# A minibinder for a putative nickel-responsive regulator

The target is a putative nickel-responsive regulator from Planctomycetota, possibly a single domain of it. Its binding site combines the N-terminal tail, the strand that follows, and neighbouring helices.

Target sequence: MSNIARFTVSIEEDLLERFDRYCQEESLATRSEAVRQLIHERLTNRAWETGHDEVAGTLTLVYDHHRPQLGQGLTKLQHDNTDLIIATTHIHLTHDTCLEVIILRGTARRLQQVAAQLKGMKGIIRGELVVARAGG

Starting binder, 89 residues: SSEEEIEELLRLLEEGLEKLEKQFEELEKIVEEMEKNGDSEESEKRVDELAIAIDSTSMYINEIQRKLNRASGDGDGAKVVSIYFFFYP

Predicted starting complex, target first:
Amino acid sequence: MSNIARFTVSIEEDLLERFDRYCQEESLATRSEAVRQLIHERLTNRAWETGHDEVAGTLTLVYDHHRPQLGQGLTKLQHDNTDLIIATTHIHLTHDTCLEVIILRGTARRLQQVAAQLKGMKGIIRGELVVARAGG
Amino acid sequence: SSEEEIEELLRLLEEGLEKLEKQFEELEKIVEEMEKNGDSEESEKRVDELAIAIDSTSMYINEIQRKLNRASGDGDGAKVVSIYFFFYP
């Protein structure tokens, strides 16, 4: 019976004008659809921003081990983040490539930052961060 | 006079709010029919068109509210308007 949620919000005139422009720029059909999208986006982003609790994760890298600058970059990043790194395992996949698995513990934000930095290094063929949330 | 302008704007606001409420009643009716009888391309089109019409009526109401804000001479605070949002399954 009550299948529609209705809200009334008071908003400054100038802010509404900017919001209507945003709706037009994003090609949203109605203000209500725009708000639904924004709420969803903000709640998704809040989960990452308020993730101050420690999480564990694995960062798996496949890279060309013949690149000395990459080896130096990996060593530097690990040194700069030793508080996050619990363990690392190095495996030769081929004569030219290595698999490295780095076990991490820290905030989700820091794990994401480290993963982004590593994925952005030249010579990284593949990088994947998997985060495990400790429920208990 | 400004009193006559304010009275006319209040009348238009009341008419806009009444139209908005009727539009919401129609929307609820269509959504209830869709839950009982299942969705169709036609019923989804009716909902989409009505949602756009509701949005337009709300914008018209906001224009009246802006005019009321100017006519009232209330300059000591931020001028505000009311926005109507709705979500349906």

The binder's C-terminal strand pairs with the target's strand through backbone hydrogen bonds and lays Phe85 and Phe87 against target Phe7 and Val35. The binder's first helix meets target Asn3, Ile4 and Arg6, while its second meets target Glu13, Leu16, Thr30 and Arg31.

All structures and rankings here come from computed predictions, with no affinity measured. Each variant is made from the incumbent, the best design so far, and compared with it.

Variant 1. F85G ranks far worse than the starting design. Binder Phe85 reaches from the strand to target Phe7, Val9, Arg31, Ser32 and Val35, whereas the glycine variant has no reliable placement. Removing the ring probably empties a largely hydrophobic pocket, and glycine may also loosen the strand.

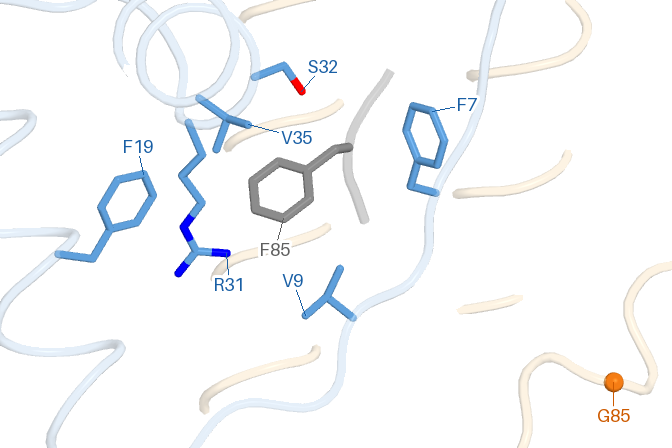
F85G overlaid on the incumbent's pose, with the old side chain in gray, the new residue in orange, and target Phe7, Val9, Phe19, Arg31, Ser32 and Val35 in blue. Only one of the repeated predictions is pictured each time, with dashes for its possible hydrogen bonds; only those that persist from model to model count as bonds in the text.

Variant 2. With E32Q+F86V, predicted binding is much weaker. Binder Glu32, in the first helix, only grazes target Met1, while strand residue Phe86 rests against target Ser32 and hydrogen-bonds to it through the backbone. The variant's pose is uncertain. Losing the ring is a plausible cause, but neither substitution is tested alone.

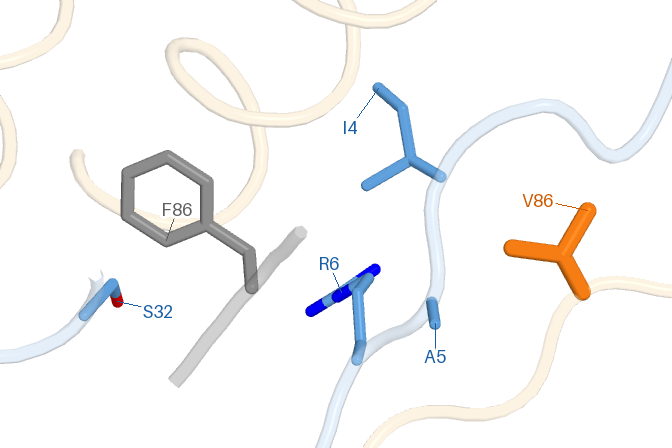
F86V overlaid on the incumbent's pose, beside target Ile4, Ala5, Arg6 and Ser32.

Variant 3. F24L+V31Y lowers predicted affinity. In the binder's first helix, Phe24 lies against target Arg6 and Val31 against target Ile4. Shrinking one and enlarging the other could upset the seating of this helix, though there is no trustworthy pose to show it.

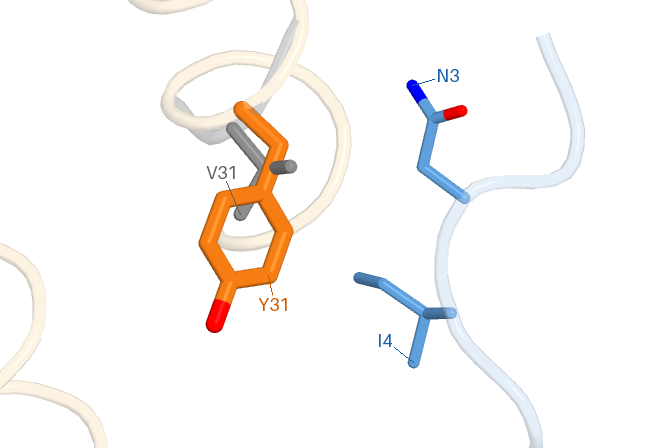
V31Y on the incumbent's pose, near target Asn3 and Ile4.

Variant 4. E28K+Y88N ranks far worse. Binder Glu28 contacts target Ile4 from the first helix, and Tyr88, in the binder's tail, merely brushes target Asn3, Ile4 and Arg36. The new contacts cannot be determined. A charge reversal near target Arg6 may be unfavorable, but its effect is inseparable from that of Y88N.

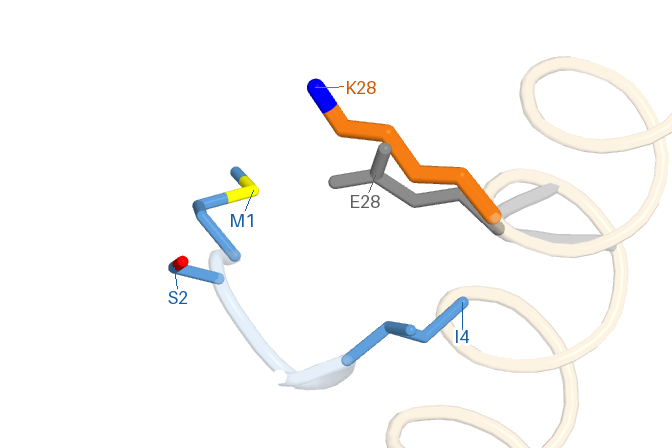
E28K on the incumbent's pose, near target Met1, Ser2 and Ile4.

Variant 5. Predicted binding is weaker for E35K. Binder Glu35, late in the first helix, hydrogen-bonds to target Asn3, and the lysine variant cannot be placed with confidence. The positive charge may be unwelcome near the target's N-terminus, so the result need not mean that the hydrogen bond is essential.

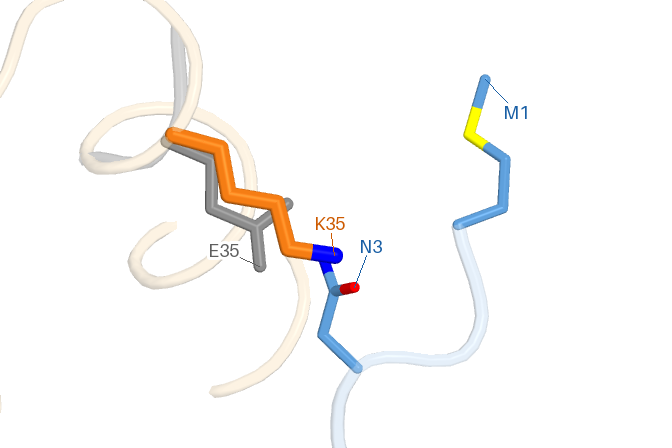
E35K superimposed on the incumbent's pose, with target Met1 and Asn3.

Variant 6. E21D+E28I+D55Q gives much lower predicted affinity, leaving the starting design as the incumbent. Binder Glu21 forms a salt bridge with target Arg6, and Glu28 touches target Ile4. From the second helix, binder Asp55 contacts target Thr30 and hydrogen-bonds to the backbone of target Arg31. Such polar contacts depend on side-chain reach, but without a dependable pose no single substitution can be blamed.

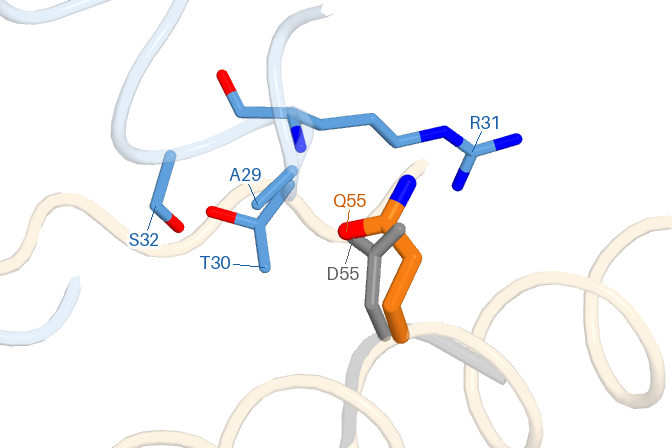
D55Q on the incumbent's pose, beside target Ala29, Thr30, Arg31 and Ser32.

Variant 7. V80Y ranks better and becomes the incumbent. At the start of the binder's strand, tyrosine touches target Ile11 and Glu12 just as valine does, and its broader side chain probably covers them more fully. Elsewhere, binder Val81 gains contact with target Leu16, while binder Phe85 loses contact with target Arg31.

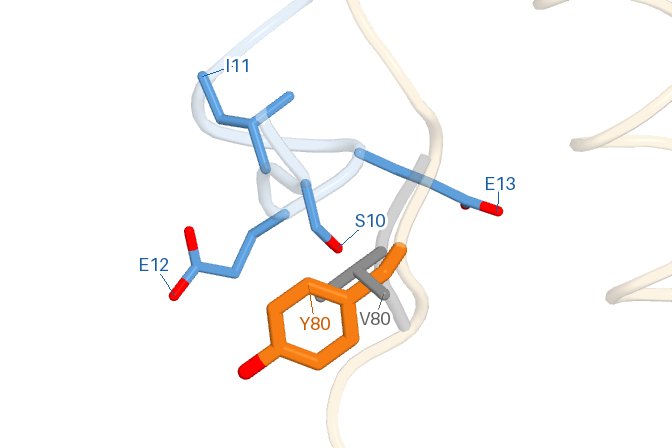
V80Y beside target Ser10, Ile11, Glu12 and Glu13.

Variant 8. R66N+N69H makes predicted binding much weaker. In the binder's second helix, Arg66 and Asn69 both lie against target Glu13, and Asn69 hydrogen-bonds to it. The variant has no convincing pose. Removing a positive charge and replacing a hydrogen-bond partner together may leave that glutamate poorly matched.

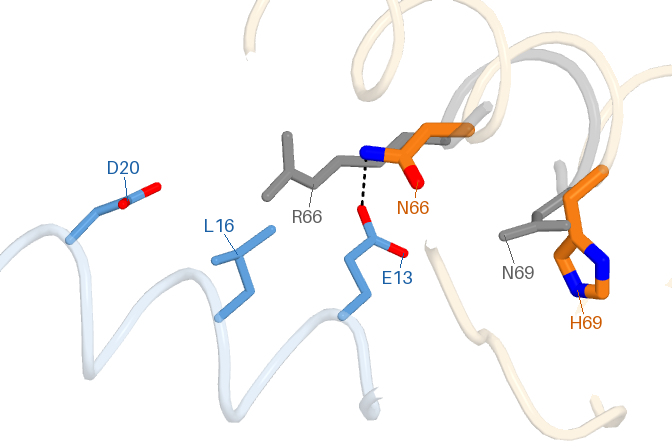
R66N+N69H with target Glu13, Leu16 and Asp20.

Variant 9. V31M+Q65N+Y80L ranks far worse. Binder Val31 contacts target Ile4, Tyr80 covers target Ile11 and Glu12, and second-helix Gln65 has no consistent partner. Losing the aromatic ring or crowding the target's tail could each hurt, but the substitutions come together and their placement is unreliable.

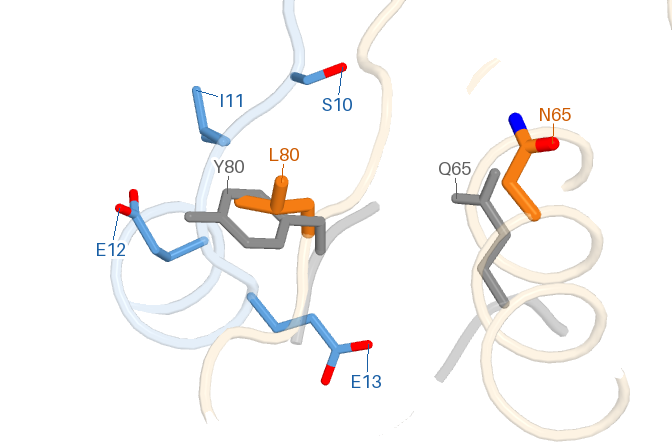
Y80L+Q65N with target Ser10, Ile11, Glu12 and Glu13.

Variant 10. E28Y alone sharply lowers predicted affinity. In the incumbent, binder Glu28 fits against target Ser2 and Ile4, and with tyrosine no well-defined complex emerges. The ring may be too bulky and rigid for the space between the binder's helix and the target's tail.

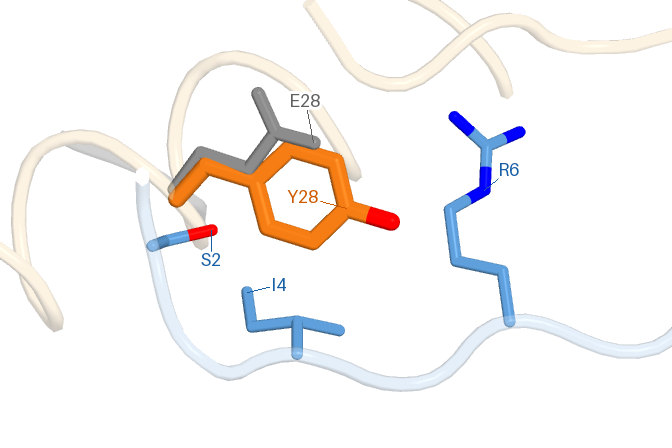
E28Y overlaid on the incumbent's pose, near target Ser2, Ile4 and Arg6.

Variant 11. With E28Q+I83V, predicted binding is stronger, and both substitutions are carried forward. Binder Gln28 still touches target Ile4 and now hydrogen-bonds to the backbone of target Ser2 and Ile4. Glutamine is about the size of glutamate but can donate hydrogen bonds as well as accept them, which may suit exposed backbone. In the strand, binder Val83 keeps the backbone pairing with target Val9 and the contact with target Leu16, but no longer reaches target Ile11. Binder Glu35 gains a hydrogen bond to target Ser2 and Phe85 regains target Arg31, while binder Val31, Glu32 and Val81 lose contact with target Ile4, Ser2 and Leu16, respectively. The credit belongs to the pair.

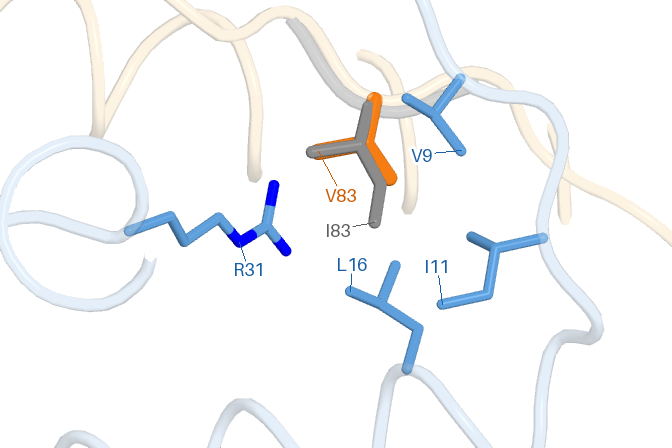
I83V among target Val9, Ile11, Leu16 and Arg31.

Variant 12. E35N ranks about the same and is not kept. Binder Glu35 rests against target Ser2 and hydrogen-bonds to both its side chain and its backbone. The shorter asparagine retains only the side-chain bond, suggesting that the other contacts add little.

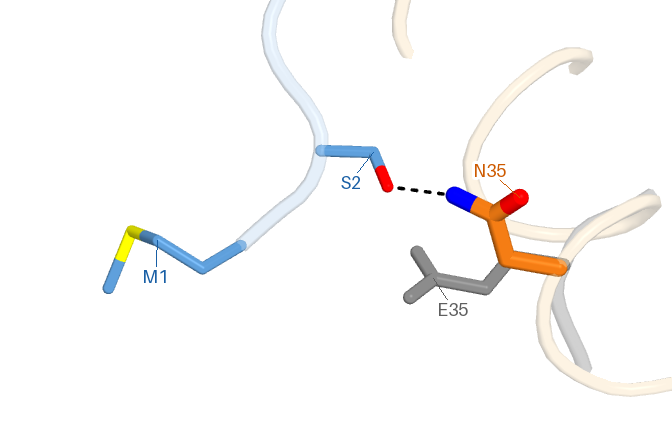
E35N beside target Met1 and Ser2.

Variant 13. Y88A leaves predicted affinity essentially unchanged, so the incumbent stays. Binder Tyr88 only skims target Ile4 and Arg36, whereas Ala88 hydrogen-bonds to that arginine through its own backbone. Binder Val83 gains contact with target Arg31, but Glu35 loses a hydrogen bond to target Ser2 and Phe87 loses its packing against target Ala5. The tyrosine ring appears dispensable.

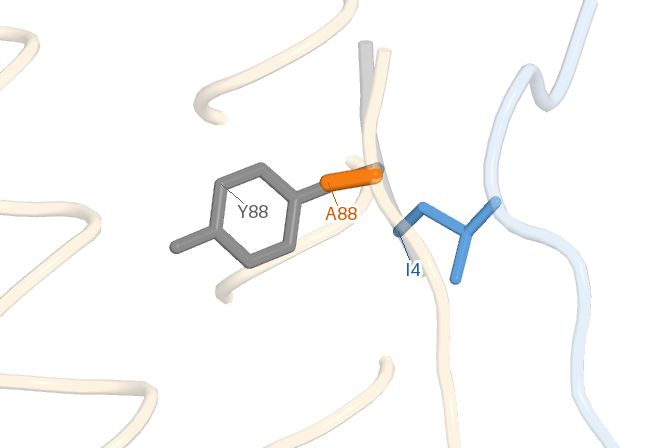
Y88A near target Ile4.

Variant 14. E35Q ranks level with the incumbent and is set aside. Binder Gln35 gives up the glutamate's contacts with target Ser2 and finds no lasting replacement, and binder Gln28 also loses its bond to that serine's backbone. Holding the very tip of the target's tail seems to matter little.

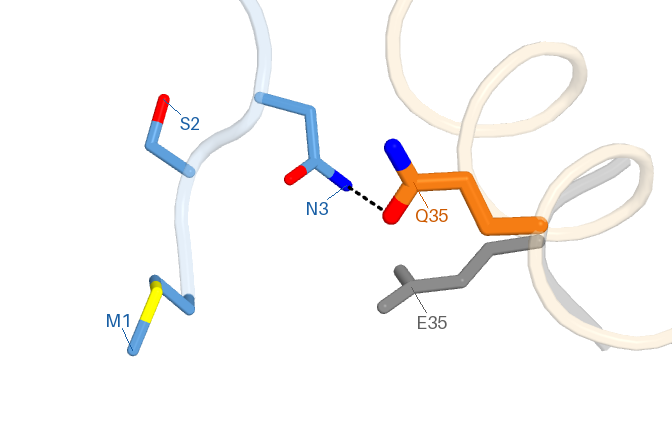
E35Q with target Met1, Ser2 and Asn3.

Variant 15. Predicted binding holds steady with K79H, which is not adopted. In the loop before the binder's strand, either residue lies against target Glu13 and pairs with it backbone to backbone. That bond needs no particular side chain, which may explain the tolerance.

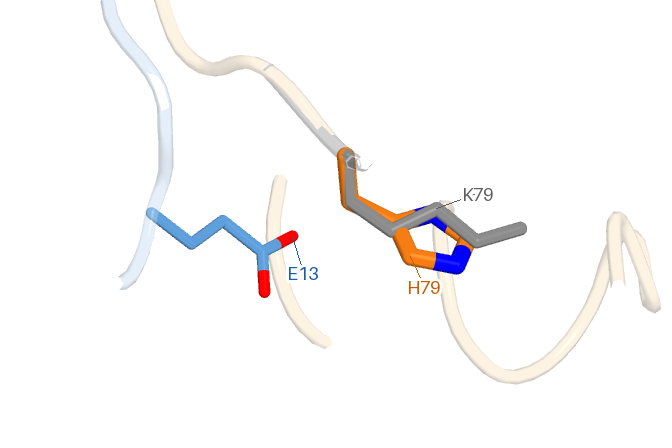
K79H next to target Glu13.

Variant 16. M59K+F87E ranks far worse. Binder Met59, in the second helix, contacts target Arg31, while Phe87 pairs with the backbone of target Ala5 and nestles among target Ala5, Phe7, Val35 and Arg36. No credible pose remains. Lysine could repel the nearby arginine, and glutamate could bury a charge in a largely nonpolar patch, so either or both may be responsible.

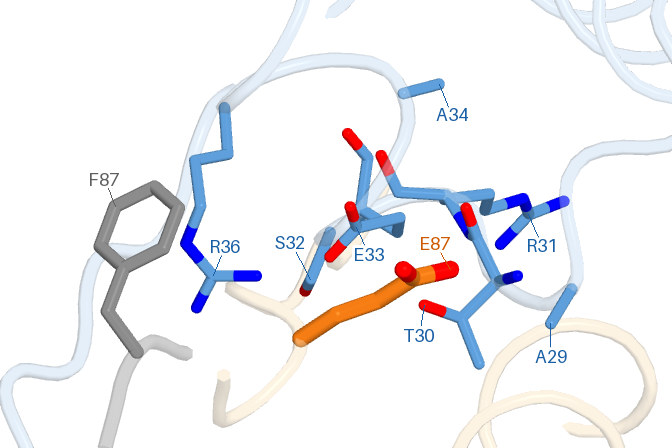
F87E on the incumbent's pose, with target Ala29 through Ala34 and Arg36.

Variant 17. E35F has about the same predicted affinity, and the incumbent is retained. Binder Phe35 trades the hydrogen bonds to target Ser2 for packing against target Met1 and Ser2. Asparagine, glutamine and phenylalanine are all tolerated here, which points to charge as the trouble with lysine, although E35K was made in an earlier design.

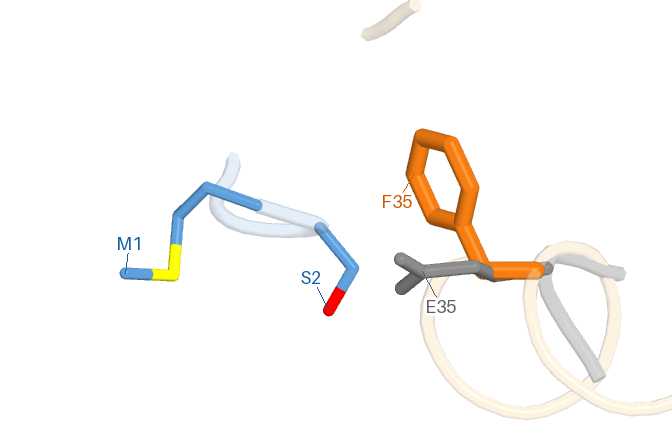
E35F beside target Met1 and Ser2.

Variant 18. N62T+Y84D+Y88I ranks better and becomes the incumbent. In the second helix, binder Thr62 keeps the hydrogen bond to target Arg31 and picks up contact with target Leu16. Where binder Tyr84 simply leans on target Thr8, Asp84 hydrogen-bonds to it and forms a salt bridge with target Arg6. Binder Ile88 has no persistent contact in place of the tyrosine's glancing ones. Binder Val31 and Phe86 also gain contact with target Ile4, and Pro89 with target Ser2. Matching the polar face of the target's strand is an appealing explanation, but Y84D is not tested alone.

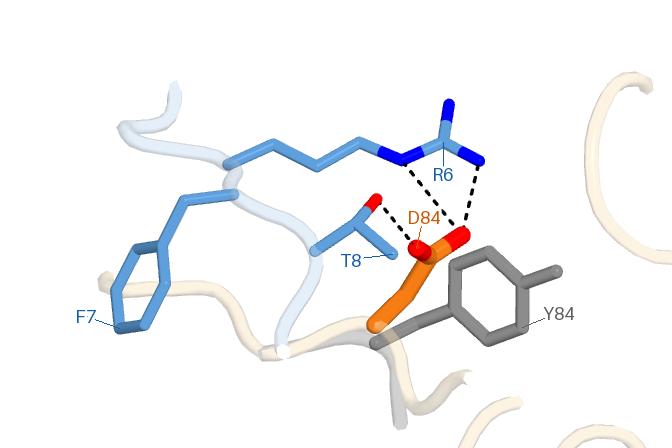
Y84D opposite target Arg6, Phe7 and Thr8.

The best design overall is variant 18, which carries E28Q+N62T+V80Y+I83V+Y84D+Y88I and ranks far better than the start, with a confidently predicted interface.

Final sequence: SSEEEIEELLRLLEEGLEKLEKQFEELQKIVEEMEKNGDSEESEKRVDELAIAIDSTSMYITEIQRKLNRASGDGDGAKYVSVDFFFIP

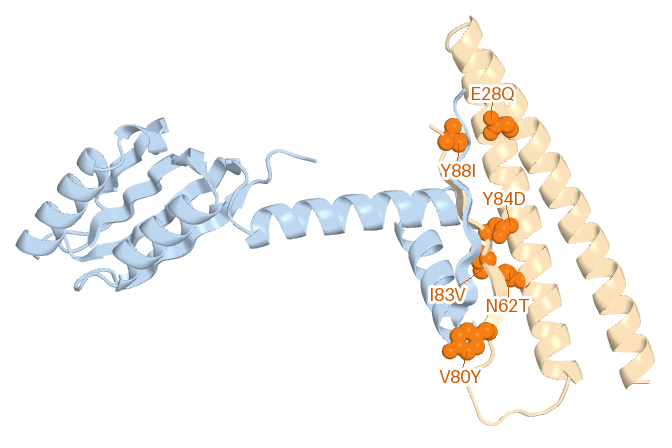
The whole final complex, with the target in pale blue, the binder in pale orange, and side chains that differ from the start as orange spheres.

The predictions favor a binder that pairs its backbone, from residue 79 to 87, with target residues Ala5 to Glu13 and complements both faces of that strand. On the hydrophobic face, they favor keeping binder Phe85 and Phe87 against target Phe7 and Val35, with the evidence most direct for Phe85. On the polar face, the best design offers Glu21 and Asp84 to target Arg6 and retains Phe86. Tyrosine at binder position 80, over target Ile11 and Glu12, is the only gain traced to a single substitution.

Around the strand, the favored design uses Gln28 to hydrogen-bond to the target's tail, and nonpolar Leu27 and Val31 to cover target Ile4. Binder Asp55, Met59 and Thr62 surround target Arg31, while binder Arg66, Asn69 and Arg70 supply positive charge and hydrogen bonding to target Glu13. Binder positions 35, 79 and 88 allow some freedom.

The predictions disfavor glycine at binder position 85, tyrosine at 28 and lysine at 35. Less directly, the combined substitutions warn against introducing charge at 59 and 87, enlarging Val31, shrinking Phe24 or Phe86, and replacing the helical partners of target Glu13.